Side-chain swaps in a minibinder against a UBC core domain-containing protein

The target is a UBC core domain-containing protein from leotiomyceta.

Target sequence: MAKVPRNFRLLEELEKGEKGLGAEACSYGLDEGDDLLMTNWNGTILGPPHSVHENRIYSLKIRCGENYPDVPPEVTFISKVNLPCVDQRNGKVDLSKIPSLSQWKRDFTMETILIEIRRFMAAPAHKKLPQPAEGTNF

Starting binder sequence: RVLTAADKRAIFAAGRPIVFVDPDGIEVFLYEDGTVELSSDEDTPYTRRIRELGRKYLARVLRLLAQ

Predicted structure:
């Protein structure tokens, strides 16, 4: 069984993120273009329609460690958001609380994570949760 | 195993390739002259993808190390 090495997988993700994700509901890219290790990434999520998140732009940090993609990246909201999967003290996302991501698989990507978090925002249980002021950060 | 920029420069200065070793995958050798070699001679969609990614990654490494 052949696997794509971490750095090759991250290069594929980098190229896809630069090309765009279609409707642009989510985007991601490297924090620094000269990051040889491709460790530190940023992401954005456009809040889904028909929710308290609508039209808000959320910024996230994504850290792809040495064992990515065999283990998930560390994902942290910069923009304040009130969600059950987000630690309200520091913005850290607990992927185990997002059912579609709770059993991590190496074929999941940063795109997968951002799309699934956006779906989590739109879920009936979450789409009307009281939210912190727009533009505030953790 | 994470290699720093200094590590990569030292490897190339010694005339050695950067090597990706995945226990479940093909070994990939990246040389300073732009050459990419695989531990497998097979010509499959997978090995073609790995060679293409290897060339792109090596080009990125060489560009960034030149800065």
């Amino acid at each position: 069984m052949a696997k794509v090495p971490r750095n090759f997988r991250l290069l594929e993700e980098l190229e896809k993120g630069e090309k765009g994700l279609g409707a642009e509901a989510c985007s991601y890219g490297l924090d620094e273009g000269d990051d040889l290790l491709m460790t530190n990434w940023n992401g954005t999520i456009l809040g889904p329609p028909h929710s308290v998140h609508e039209n808000r732009i959320y910024s996230l940090k994504i850290r792809c460690g040495e064992n990515y993609p065999d283990v998930p990246p560390e994902v942290t909201f910069i923009s304040k958001v009130n969600l059950p999967c987000v630690d309200q003290r520091n913005g850290k996302v607990d992927l185990s609380k997002i059912p579609s991501l709770s059993q991590w698989k190496r074929d999941f990507t940063m795109e997968t994570i951002l799309i699934e978090i956006r779906r989590f925002m739109a879920a009936p249980a979450h789409k009307k949760l009281p939210q912190p002021a727009e533009g505030t950060n953790f | 195993r994470v290699l720093t920029a200094a590590d990569k420069r030292a490897i190339f200065a010694a005339g050695r390739p950067i090597v990706f070793v995945d226990p479940d995958g093909i070994e990939v050798f990246l040389y300073e002259d732009g050459t990419v070699e695989l531990s497998s001679d097979e010509d499959t969609p997978y090995t073609r993808r790995i060679r293409e990614l290897g060339r792109k990654y090596l080009a990125r490494v060489l560009r960034l190390l030149a800065q």

All structures and changes in binding described here are computed, not measured in the laboratory.

The starting binder is the template for a variant with three swaps: Tyr46 to Pro, Lys56 to Phe and Tyr57 to Arg. Tyr46 touches target Ala2 and hydrogen-bonds to the Lys3 backbone, Lys56 forms a salt bridge with target Glu15, and Tyr57 hydrogen-bonds to target Asn7 while resting on Phe8 and Met38. The combination is predicted to be strongly deleterious. No reliable pose emerges; lost polar contacts and a proline in the binder's second helix may both contribute.

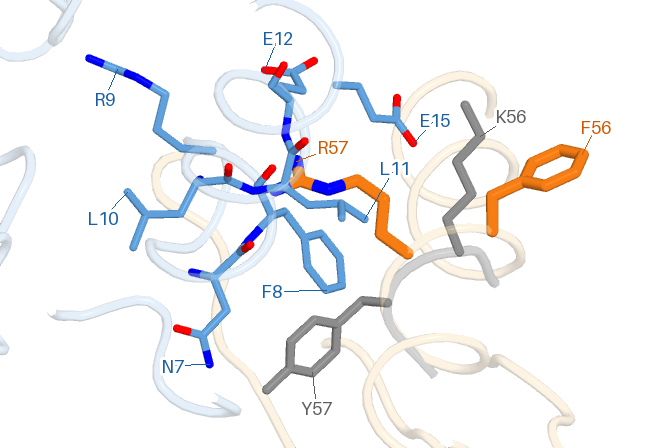
Tyr57 to Arg and Lys56 to Phe are overlaid on the template's pose near target Asn7, Phe8 and Glu15, with old side chains gray, new ones orange and target residues blue. Dashes in these pictures mark polar contacts in a single prediction; a bond that most other predictions lack is treated as absent in the text.

Another variant combines Lys8 to Met, Tyr46 to Arg and Arg60 to Gly. Lys8 grazes target Leu37, Tyr46 meets the target's N-terminus, and Arg60 lies against target Met38 while hydrogen-bonding to the backbone of Gly33 and Asp35. The modelled interaction gets much weaker. The binder cannot be placed with confidence, and the three effects cannot be separated.

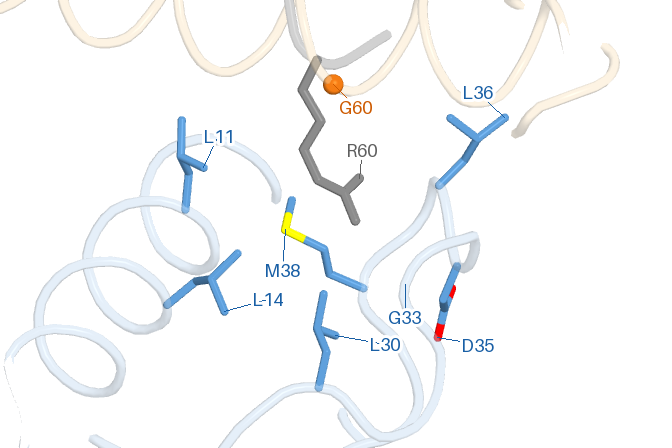
Arg60 to Gly is shown with target Gly33, Asp35 and Met38.

Val28 to Lys alters a residue in the binder's second strand that touches target Phe8. This swap is predicted to be harmful. The pose is uncertain, but a charged side chain probably suits the aromatic ring less well than a compact, nonpolar valine.

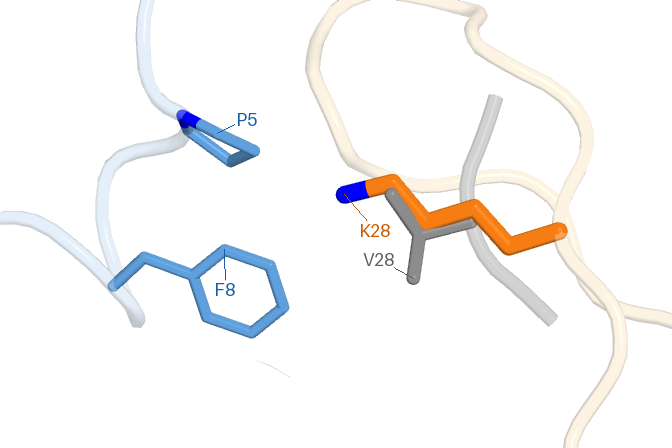
Val28 to Lys is shown with target Pro5 and Phe8.

Gly54 to Ala adds a methyl group where the second helix only brushes target Phe8. The change is predicted to be neutral. Alanine now rests against the ring, apparently to little effect, and the template keeps glycine.

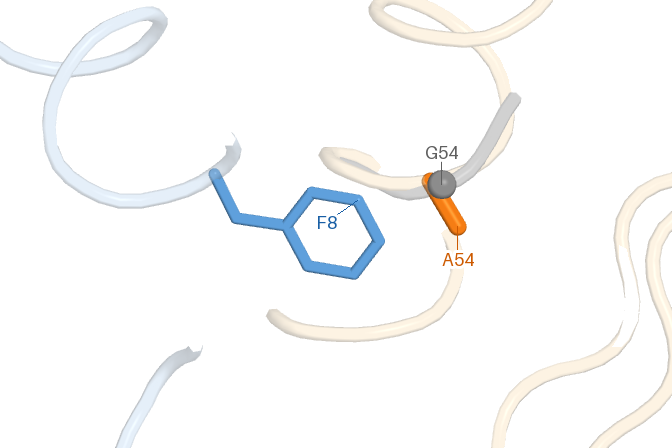
Gly54 to Ala appears beside target Phe8.

Arg60 to Gly, made alone, removes the side chain that reaches target Gly33, Asp35 and Met38. The variant is expected to be a much weaker binder. It has no dependable pose. Arginine's hydrogen bonds likely anchor this target loop, although glycine may also loosen the binder's helix.

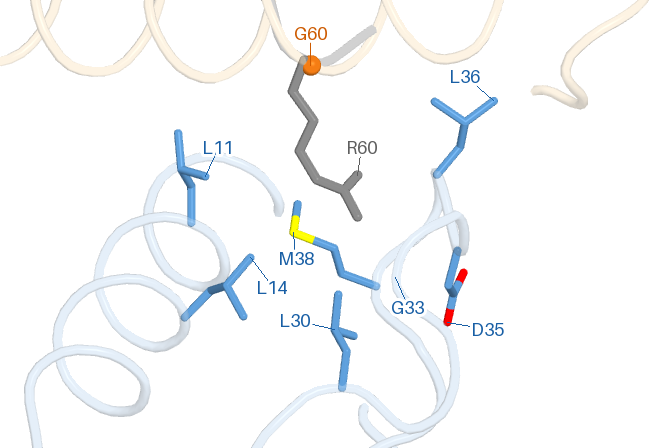
Arg60 to Gly is overlaid on the template's pose near target Gly33, Asp35 and Met38.

Asp24 to Lys reverses the charge of a binder loop residue that forms a salt bridge with target Lys3. It is predicted to be very harmful. The binder's placement becomes unclear, plausibly because repulsion between two lysines replaces an attraction.

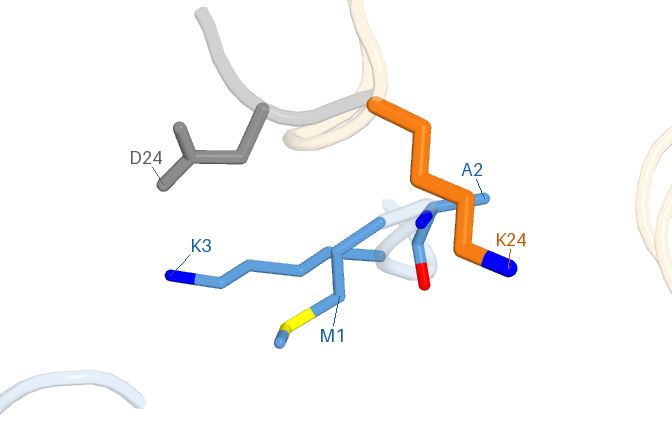
Asp24 to Lys is overlaid on the template's pose near target Met1, Ala2 and Lys3.

Val2 to Leu lengthens a side chain near the binder's N-terminus that touches target Leu37 and Glu66. The modelled interaction gets much stronger, and this variant becomes the template. Leucine keeps target Glu66 and exchanges Leu37 for Arg6. Its reach may improve packing against the nonpolar stems of these charged residues, though the contacts hardly explain so large a gain.

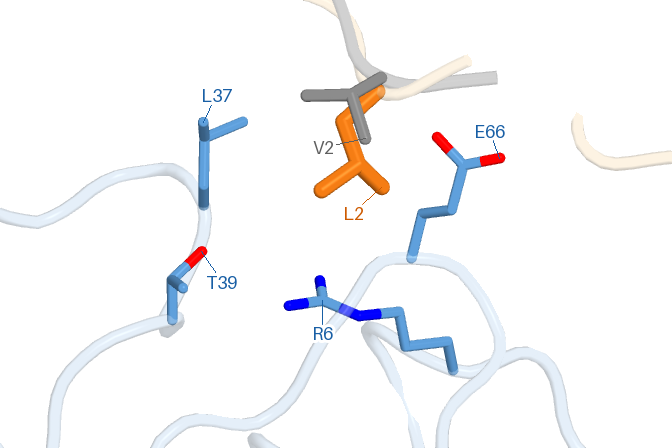
Val2 to Leu is shown with target Arg6, Leu37 and Glu66.

Phe20 to Glu replaces a ring in the binder's first strand that lies against target Pro5, Asn7 and Phe8. The swap is predicted to be beneficial and is carried forward. Glutamate retains those contacts and hydrogen-bonds to Asn7, which probably favors a polar partner for its amide. Binder Asp22 also gains contact with target Val4 and Pro5, and binder Pro23 with target Arg106.

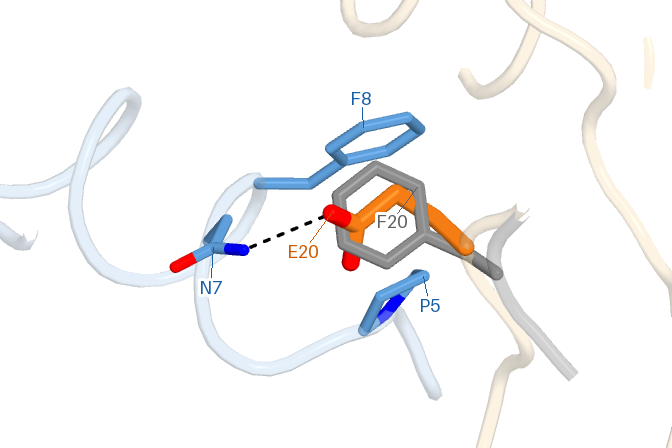
Phe20 to Glu is shown with target Pro5, Asn7 and Phe8.

Glu20 to Gln removes the charge from this new partner of target Asn7. The modelled interaction stays about the same, so glutamate remains. Glutamine preserves the hydrogen bond, suggesting that the bond matters more than the charge. Binder Pro23 loses contact with target Arg106 at no evident cost.

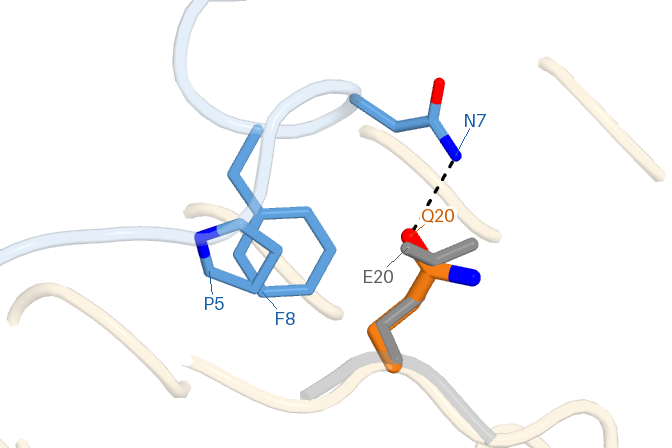
Glu20 to Gln appears beside target Pro5, Asn7 and Phe8.

Val21 to Ile, Tyr57 to Val and Val61 to Phe are made together. The two valines lightly touch target Pro5 and Leu36, respectively, while Tyr57 engages target Asn7, Phe8 and Met38. A weaker binder is expected. Ile21 stays marginal, Phe61 reaches target Asn7 and Leu36, and Val57 touches target Asn7, Phe8 and Leu11. The added packing may not compensate for losing tyrosine's hydrogen bond and Met38 contact, but no swap is isolated.

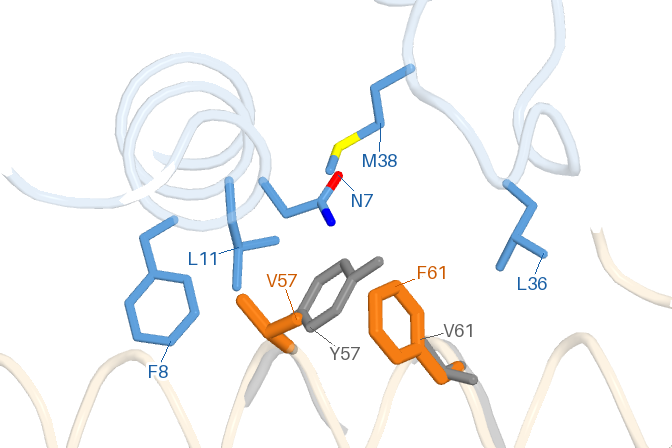
Tyr57 to Val and Val61 to Phe are shown with target Asn7, Phe8, Leu11 and Leu36.

The next variant carries Glu20 to Ser, Arg49 to Tyr and Leu53 to Tyr. Glu20 bonds to target Asn7, Arg49 forms a salt bridge with target Glu12, and Leu53 touches target Phe8 and Glu12. Together the swaps are predicted to be deleterious. Tyr49 and Tyr53 hydrogen-bond to target Glu12 and Glu15, respectively, but the salt bridge disappears and the short serine misses Asn7. These losses may outweigh the new bonds.

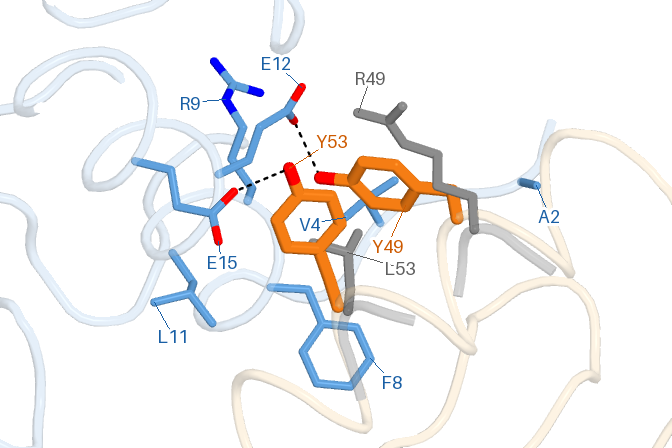
Leu53 to Tyr and Arg49 to Tyr are shown with target Phe8, Glu12 and Glu15.

Pro23 to Gln, Ile50 to Leu and Lys56 to Arg also come as a set. Pro23 touches target Lys3 and Arg106, Ile50 sits against target Val4 and Phe8, and Lys56 pairs with target Glu15. This variant is expected to be a stronger binder and becomes the template. Leu50 and Arg56 keep their predecessors' partners, while Gln23 adds a backbone-to-backbone hydrogen bond with target Lys3. Removing proline's constraint may allow this bond, though credit cannot go to one swap. Binder Tyr46 gives up its own bond to that backbone and now lies against target Met1, Lys3 and Val4.

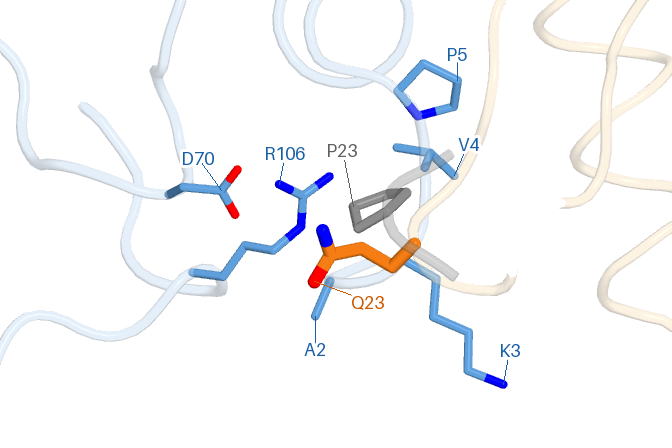
Pro23 to Gln is shown with target Lys3, Asp70 and Arg106.

Ala5 to Ser adds a hydroxyl where the binder's first helix skims target Leu36. It is predicted to be harmless but is not retained. Serine makes equally little contact, consistent with a peripheral position.

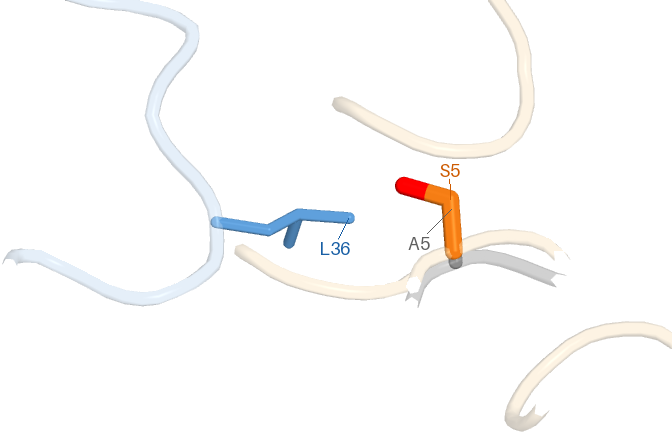
Ala5 to Ser appears beside target Leu36.

Glu20 to Asp shortens the side chain facing target Pro5, Asn7 and Phe8. The predicted effect is neutral, leaving the template unchanged. Aspartate packs only against Pro5 yet still hydrogen-bonds to Asn7, again pointing to that bond as the useful feature.

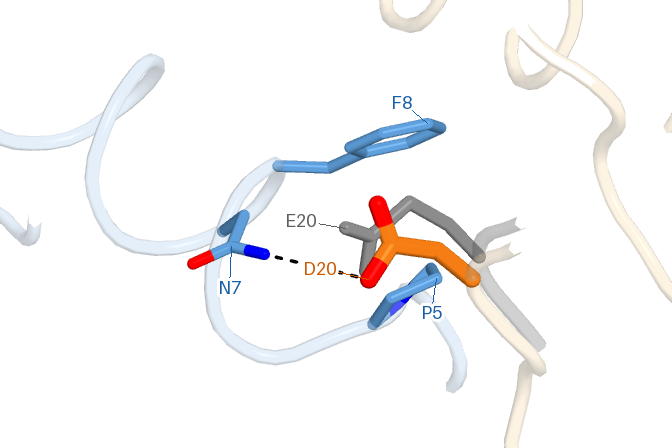
Glu20 to Asp is shown with target Pro5, Asn7 and Phe8.

Leu2 to Ala is combined with Tyr46 to Val and Leu53 to Met. In the template, Leu2 touches target Arg6 and Glu66, Tyr46 the target's N-terminus, and Leu53 target Phe8 and Glu12. The modelled interaction gets weaker. Met53 keeps the same partners, but Ala2 reaches only target Leu37 and Val46 only target Ala2. Binder Asp24 also loses its salt bridge to target Lys3. The two smaller side chains are plausible causes, though neither is tested alone.

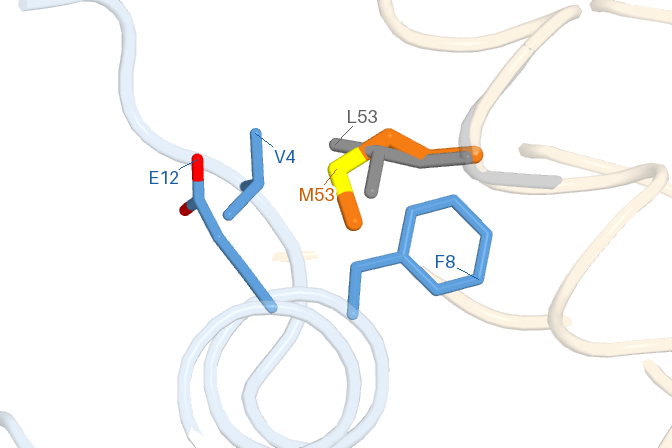
Leu53 to Met is shown with target Val4, Phe8 and Glu12.

Gln23 to Asn shortens the loop residue that touches target Lys3 and Arg106. This variant is expected to bind about as well as the template and is not adopted. Asparagine keeps the backbone bond, and its new hydrogen bonds to target Asp70 and Arg106 seem to add little, perhaps because they compete with water.

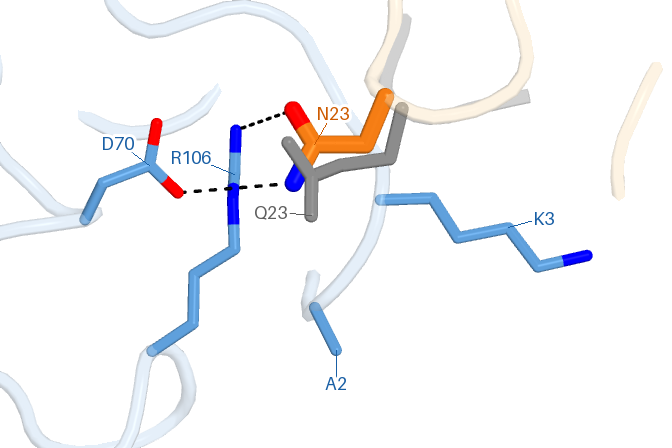
Gln23 to Asn appears beside target Lys3, Asp70 and Arg106.

A further variant joins Lys8 to Met, Tyr46 to Gln and Leu64 to Ile. Lys8 now touches target Leu36, Tyr46 covers target Met1, Lys3 and Val4, and Leu64 meets target Asp34 and Leu36. The set is predicted to be neutral, and the template stands. Met8 and Ile64 keep the same partners, while Gln46 hydrogen-bonds to the backbone of target Lys3, possibly offsetting the lost ring.

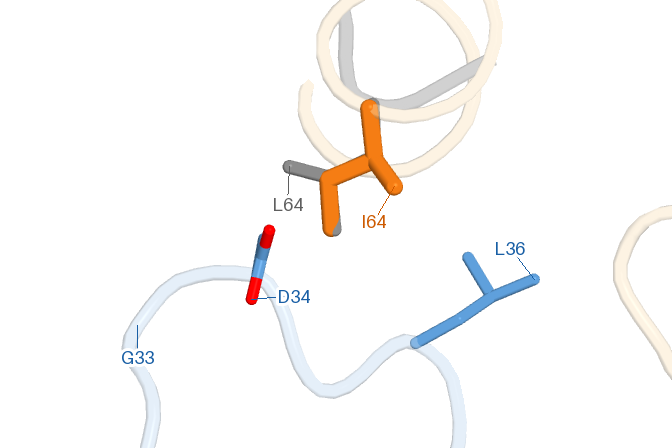
Leu64 to Ile is shown with target Gly33, Asp34 and Leu36.

Gln23 to Glu puts a negative charge on the residue touching target Lys3 and Arg106. The modelled interaction is essentially unchanged, and glutamine stays. The backbone bond persists, and a new salt bridge to Arg106 may be cancelled by repulsion from nearby target Asp70.

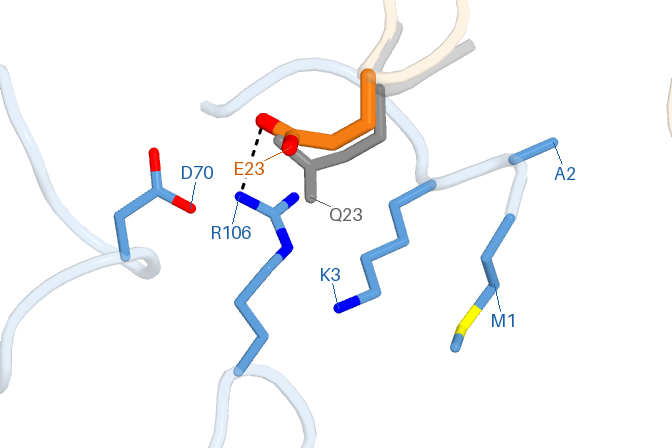
Gln23 to Glu is shown with target Lys3, Asp70 and Arg106.

The best design overall carries Val2 to Leu, Phe20 to Glu, Pro23 to Gln, Ile50 to Leu and Lys56 to Arg. Its interface is modelled with confidence, and it is expected to be a much stronger binder than the starting design.

Final binder sequence: RLLTAADKRAIFAAGRPIVEVDQDGIEVFLYEDGTVELSSDEDTPYTRRLRELGRRYLARVLRLLAQ

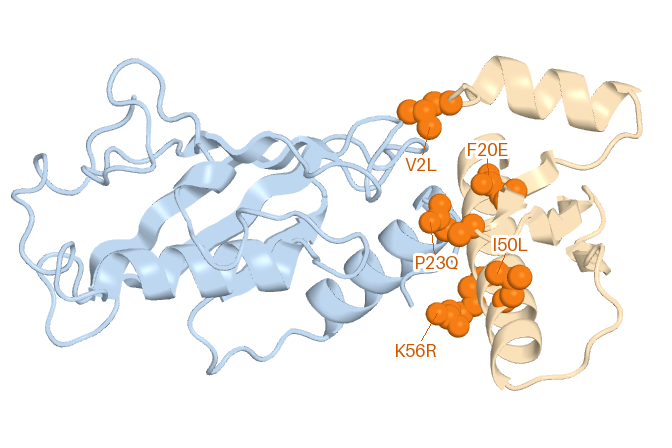
The whole final complex shows the target in pale blue and the binder in pale orange, with side chains that differ from the start as orange spheres.

Against this target, the predictions favor nonpolar packing around target Phe8, supplied by binder Val28, Leu50, Leu53 and Tyr57, surrounded by specific polar contacts. Single swaps support leucine at binder position 2 against target Arg6 and Glu66, aspartate at 24 for target Lys3, and arginine at 60 for the backbone of target Gly33 and Asp35. Binder position 20 does best with a hydrogen-bond partner for target Asn7, whether Glu, Gln or Asp. Position 23 accepts Gln, Asn or Glu, all of which keep the backbone bond to target Lys3.

Combined swaps suggest, less firmly, keeping binder Tyr57, tyrosine or glutamine at 46, and positive charges at 49 and 56 opposite target Glu12 and Glu15. The predictions disfavor lysine at binder positions 24 and 28, glycine at 60, and new contacts gained at the expense of the hydrogen bonds to target Asn7.